User: The target is a glutaredoxin domain-containing protein from unclassified Chloroflexota, possibly just one domain of it, and the binder is a 74-residue minibinder.

Target sequence: MARLVVYGRSGYCPDMMRWDRWVREHPLAYVLFDIDVDTDARAFVVRHTGHRSVPTLVIAPDDGFDPIEDPAALIRSARDVDRGSMLTEPSAPTIEAFLHRNGIAFGGAGGDPSIVAPNIERAGRHRAPIGRA

Starting design: MSEEEKEEQFRKRRRIIERLVNEVEEDPEEKEGMIEWLIETLLFPDDDLSLEEVEEAVRKKIAEVLEFEREERQ

In silico complex, binder last:
Amino acid sequence: MARLVVYGRSGYCPDMMRWDRWVREHPLAYVLFDIDVDTDARAFVVRHTGHRSVPTLVIAPDDGFDPIEDPAALIRSARDVDRGSMLTEPSAPTIEAFLHRNGIAFGGAGGDPSIVAPNIERAGRHRAPIGRA
Amino acid sequence: MSEEEKEEQFRKRRRIIERLVNEVEEDPEEKEGMIEWLIETLLFPDDDLSLEEVEEAVRKKIAEVLEFEREERQ
């Protein structure tokens, strides 16, 4: 099984505002890391994007937080580039295509009507959990 | 490139950001947030972007913000 992990921030970020709007319109479940307070999460985003670029969406196994497959390499900017397991600073159409291809359900228009509220788990970036499959 | 040269390039790029944000935002708190956001998402000291590439990228991100804000008002 796969799950959605989102690296975000609480500080000023127009791309996070766009993501928050999309989630209000299309509720879904995800694990949230906040790069403003979690230095390991911030390091992850910088390593994979070259900048502090959020939101960064990751398709992870249900017992971990790292990409289920290596994301496609970047030529220059990660912005709105679908890398298979990872997507950074996305537009609404790219979010929808990315989630659909990776089997992540969401509510609202074009989604599953039984999903009516977001389910966001706030977490701290750590090594993969020990003792889970 | 030396650390001094990297710092000078960073300052030049930061000045581009400040100029372009000043063209579109008058409120000091909004300016500060927008400038910081652009710095954090486009600039590291060892980036290899030309000043022309920085200006193009900044104008594009600003245009997207203005479009989002317009949509939110409607």
């Amino acid at each position: 099984m796969a799950r959605l992990v989102v690296y975000g921030r609480s500080g000023y970020c127009p791309d996070m505002m766009r993501w928050d709007r999309w989630v209000r319109e299309h509720p879904l479940a995800y694990v949230l890391f906040d790069i403003d307070v979690d230095t390991d999460a911030r390091a992850f985003v910088v390593r994979h994007t070259g900048h502090r670029s959020v939101p960064t969406l990751v398709i992870a196994p249900d017992d971990g937080f790292d990409p289920i497959e290596d994301p496609a390499a970047l030529i220059r900017s990660a912005r709105d580039v679908d890398r298979g397991s990872m997507l950074t600073e996305p537009s609404a159409p790219t979010i929808e295509a990315f989630l659909h291809r990776n089997g992540i359900a969401f509510g609202g228009a074009g989604g599953d009507p039984s999903i009516v509220a977001p389910n966001i788990e706030r977490a701290g970036r750590h090594r993969a959990p020990i003792g889970r499959a | 490139m030396s650390e001094e040269e990297k710092e000078e390039q960073f300052r030049k790029r930061r000045r581009i950001i400040e100029r372009l944000v000043n063209e579109v935002e008058e409120d000091p708190e909004e300016k500060e947030g927008m400038i910081e956001w652009l710095i954090e998402t486009l600039l590291f000291p060892d980036d290899d972007l030309s000043l022309e590439e920085v200006e193009e990228a900044v104008r594009k991100k600003i245009a997207e913000v203005l479009e989002f804000e317009r949509e939110e008002r409607q």

How does the binder sit?

Model: Every structure and outcome here is a computational prediction, and none comes from an assay. On the binder's second helix, M34 and W37 rest against target Y12, with W37 also covering C13 and P14. Binder E40 pairs with target R9, and the stretch from E40 to F44 runs along target G50, H51 and R52. In the binder's loop, D48 and L49 meet target R76. The third helix lays V65 on target P14 and F68 on target M17, R18 and R21, while K61 pairs with target E89, E64 with R79, and E71 and E72 with R21.

User: What does L42Q/E72R do?

Model: The predicted effect is strongly negative, and the model cannot place the binder reliably. L42 originally makes a backbone hydrogen bond to target H51, and E72 a salt bridge with target R21. Facing arginine with arginine plausibly causes repulsion, but either substitution could be responsible.

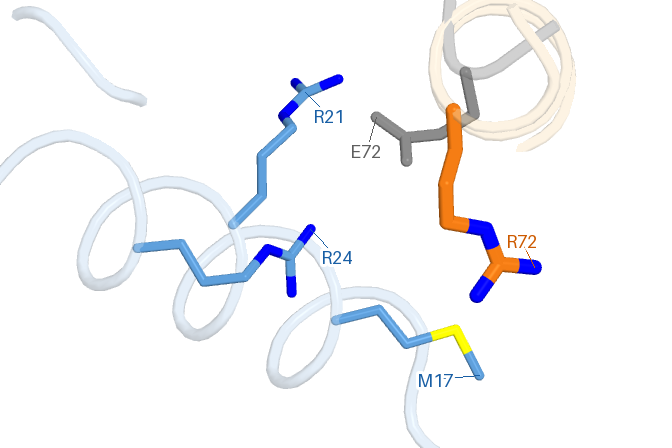
E72R overlaid on the earlier pose near target M17, R21 and R24, with the old side chain gray, the new one orange and target residues blue. Here and below, any dashes link polar atoms that lie close in one sampled model; only those that persist from model to model count as bonds in the text.

User: And F44L, in the loop?

Model: The modelled interface deteriorates. Leucine lies against target G50 and H51 as phenylalanine does, but binder L49 loses touch with target R76. The smaller side chain may let the loop settle differently.

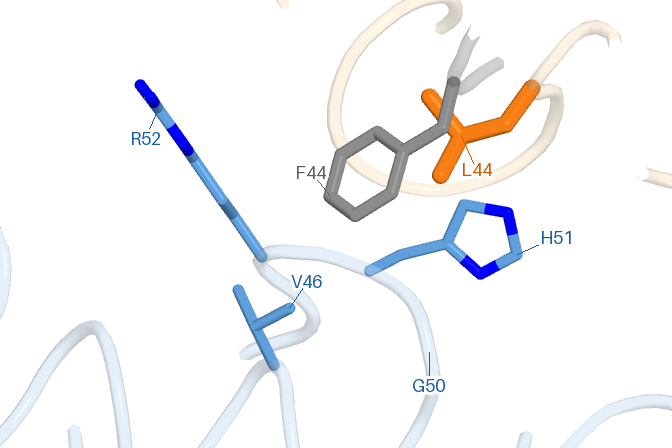
F44L beside target V46, G50, H51 and R52.

User: What about M34L, on the second helix?

Model: This design is less likely to bind, by the model. Both side chains contact target Y12. Binder D47 now touches target H51, while L42 loses its backbone bond there. Flexible methionine may fit better than branched leucine.

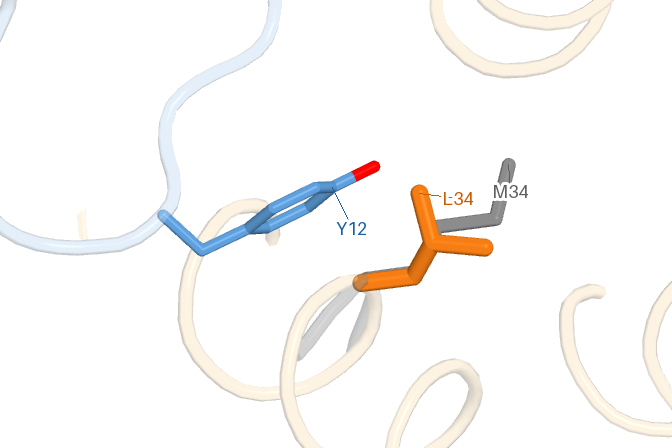
M34L next to target Y12.

User: How does G33L/K61R fare?

Model: The modelled interface improves greatly, making this the current lead. G33 only grazes target Y12, whereas leucine gives the ring a hydrophobic partner and generally suits a helix better. R61 lies against target R79 despite their like charges, though K61's salt bridge with target E89 goes, as does L42's backbone bond. This comparison cannot divide the credit between the substitutions.

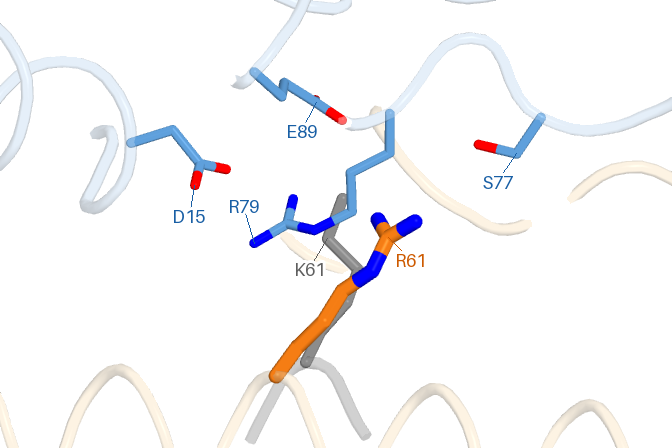
K61R among target D15, S77, R79 and E89.

User: With both carried forward, what does L42I do?

Model: The predicted effect is neutral, so the current lead stays. Either side chain only brushes target H51, leaving little for the swap to change.

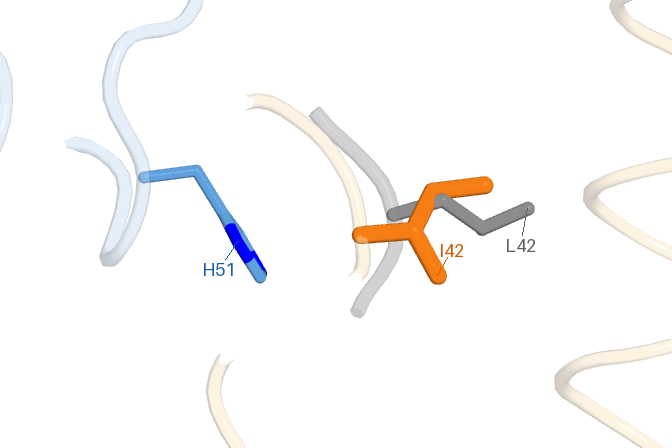
L42I near target H51.

User: And E40H, on the same helix?

Model: Here the predicted effect is negative. Glutamate forms salt bridges with target R9 and R52. Histidine keeps the backbone bond to R52 and rests against it, but the charge pairing disappears. A new hydrogen bond from binder D47 to target H51 apparently cannot compensate.

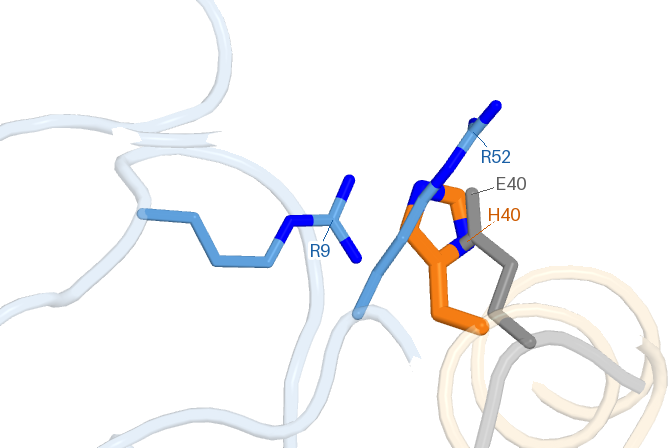
E40H with target R9 and R52.

User: What happens with L33I?

Model: The modelled interface deteriorates. Isoleucine still meets target Y12, but binder M34 loses that ring, E40 its backbone bond to target R52, and F44 its contact with target G50. Branching so near the backbone may disturb how the helix sits.

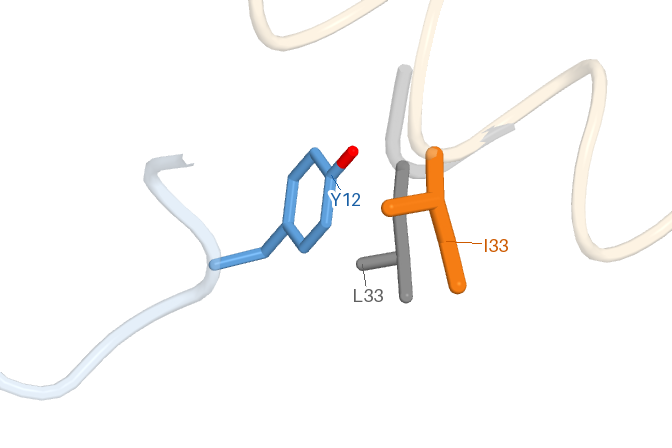
L33I against target Y12.

User: How about F44R?

Model: By the model, this design is more likely to bind, and it becomes the current lead. Arginine covers target G50 and H51 just as phenylalanine does, and binder L42 regains its backbone bond to H51. A long, polar side chain may suit this loop, though the contacts say little about why.

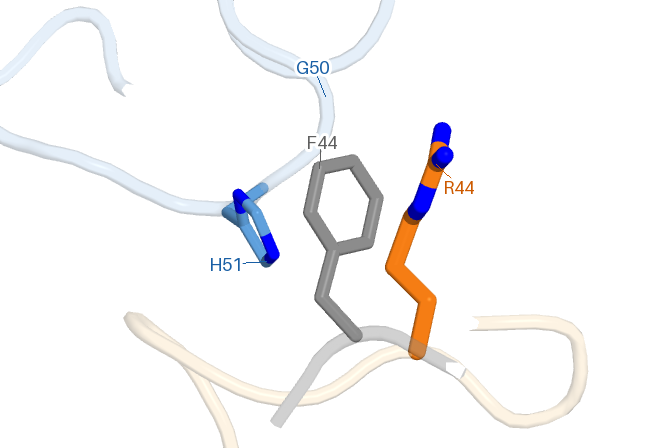
F44R alongside target G50 and H51.

User: Keeping R44, what does L43P/R61S do?

Model: The design is far less likely to bind, by the model, which finds no dependable placement for it. In the current lead, L43 hardly reaches target H51, while R61 lies on target R79 and now also pairs with E89. Proline could distort the second helix, and serine is probably too short for those contacts; their effects cannot be separated.

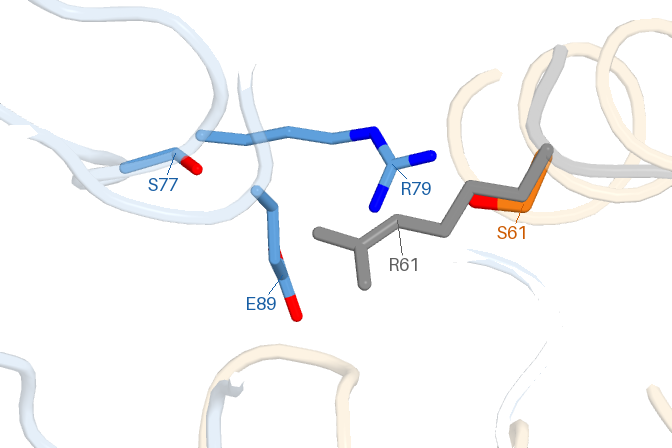
R61S overlaid on the earlier pose near target S77, R79 and E89.

User: And D46Y, in the loop?

Model: Its predicted effect is strongly negative, and the binder adopts a different pose. Neither aspartate nor tyrosine holds a consistent contact with the target, so direct interactions do not explain this. Aspartate may help shape the binder's loop.

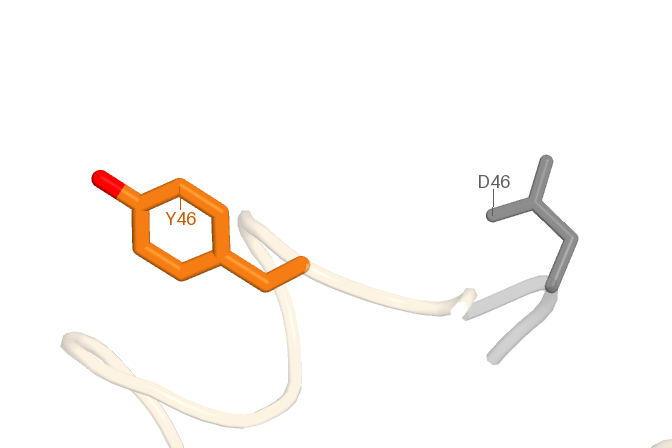
D46Y with the designs superimposed and no target residue close enough to draw.

User: What about reversing a charge with R44E?

Model: The modelled interface improves, and E44 is carried forward in the current lead. Where arginine rests on target G50 and H51, glutamate makes a backbone hydrogen bond to H51 and a salt bridge with R52. Binder E40 also settles against R52 and P45 against target V46, although L42's backbone bond goes. Pairing with R52 plausibly explains the advantage over arginine.

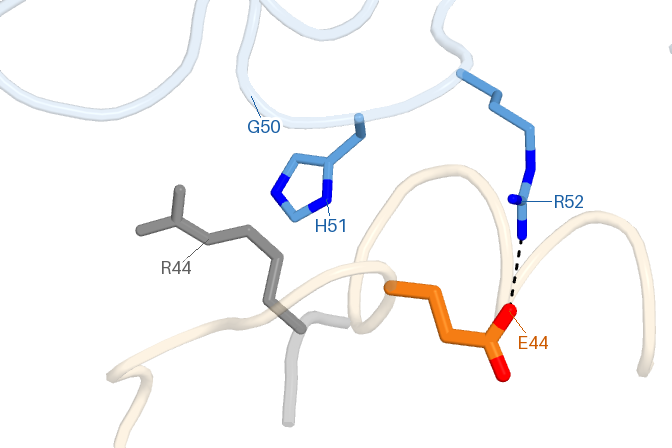
R44E beside target G50, H51 and R52.

User: How does M34L/E72Q do?

Model: The predicted effect is negative. L34 largely withdraws from target Y12, and Q72 replaces the salt bridge to target R21 with a hydrogen bond. Binder L42 and P45 gain contacts around target H51, apparently not enough. M34L is unfavorable alone in the earlier design, so E72Q's share is uncertain.

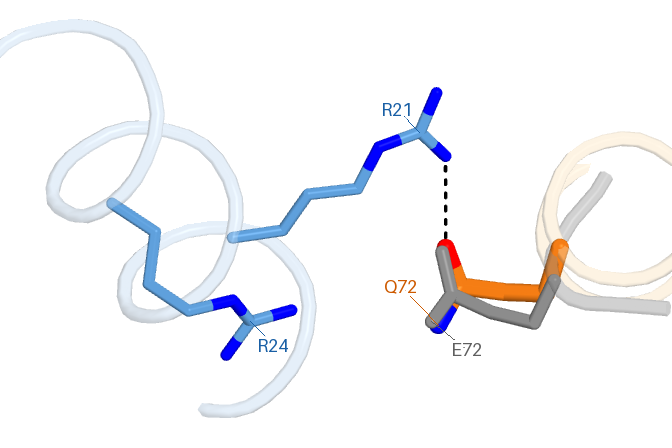
E72Q near target R21 and R24.

User: And D48Y?

Model: The modelled interface is about as good as before, and the current lead stands. Tyrosine trades the salt bridge with target R76 for packing against R76 and H51. Binder T41 and L42 gain backbone bonds to H51 while E44 loses its own, so the changes may cancel.

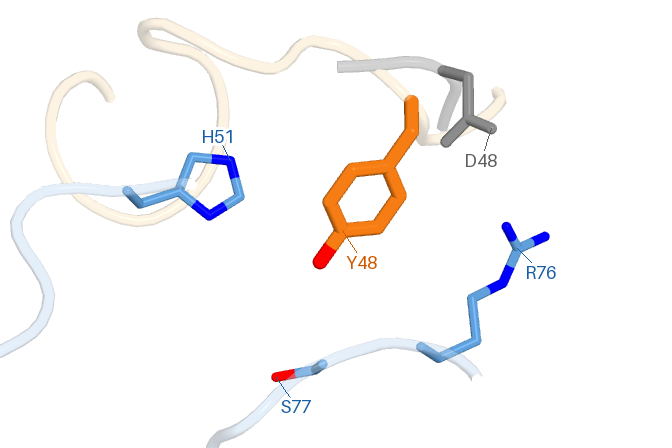
D48Y with target H51, R76 and S77.

User: What does L42S/E72Q do?

Model: This design is much less likely to bind, by the model. Serine, like leucine, only skims target H51, and Q72 again hydrogen-bonds to target R21 without pairing charges. Binder E44 gains packing on H51, but E40 loses packing on target R52, and P45 on target V46. L42 might support the binder's own fold, though neither substitution is isolated.

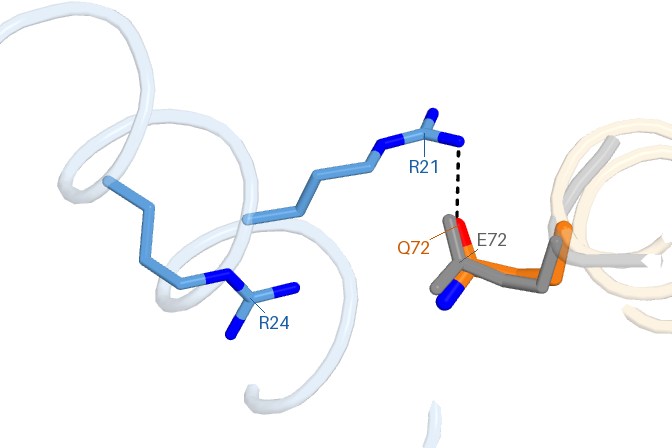
E72Q facing target R21 and R24.

User: What about the reversion L33G?

Model: The modelled interface deteriorates sharply. Glycine gives up nearly all contact with target Y12, and the binder shifts. Binder E30 moves onto Y12, E36 pairs with target R52 and W37 bonds to target D15, but E40 loses its hold on target R9 and R52. Since R61 remains, this suggests leucine itself helps anchor the helix.

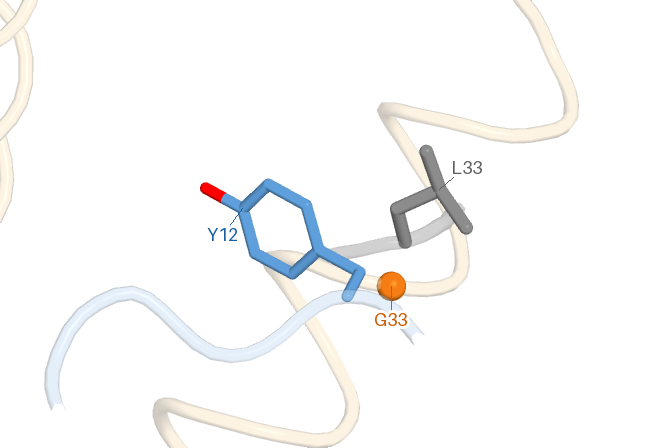
L33G next to target Y12.

User: And E44D?

Model: The predicted effect is negative. Aspartate touches target H51 but makes neither glutamate's backbone bond to it nor the salt bridge with target R52. Binder E40 also loses its backbone bond and packing with R52, and P45 leaves target V46. With charge unchanged, the shorter reach is the likely cause.

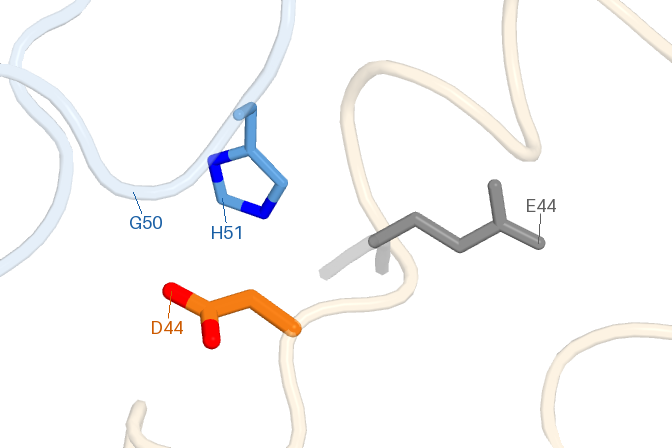
E44D with the designs superimposed near target G50 and H51.

User: Which design is best overall?

Model: The one carrying G33L/F44E/K61R. Its interface is confidently predicted, and by the model it is far more likely to bind than the starting design.

Final design: MSEEEKEEQFRKRRRIIERLVNEVEEDPEEKELMIEWLIETLLEPDDDLSLEEVEEAVRKRIAEVLEFEREERQ

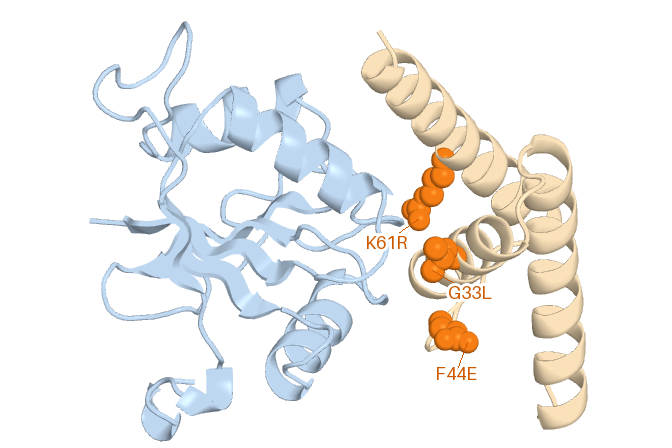
The final complex, with the target pale blue, the binder pale orange and side chains that differ from the start as orange spheres.

User: So what does this target want from a binder?

Model: The predictions favor hydrophobic cover for target Y12, C13 and P14, ringed by acidic residues facing the target's arginines. On the binder, that means leucine at 33, methionine at 34, and glutamates at 40 and 44, long enough to reach target R9 and R52. Binder W37, V65 and F68 provide packing throughout, though none is varied. R61 and E64 meet target R79, and E71 and E72 pair with target R21, although the substitutions at 61 and 72 are never assessed alone. Position 42 tolerates isoleucine, and 48 tyrosine.

The predictions disfavor glycine or isoleucine at 33, leucine at 34, histidine at 40, leucine or aspartate at 44, and tyrosine at 46. On the weaker evidence of paired substitutions, they also argue against polar residues at 42, proline at 43, serine at 61 and removing the negative charge at 72.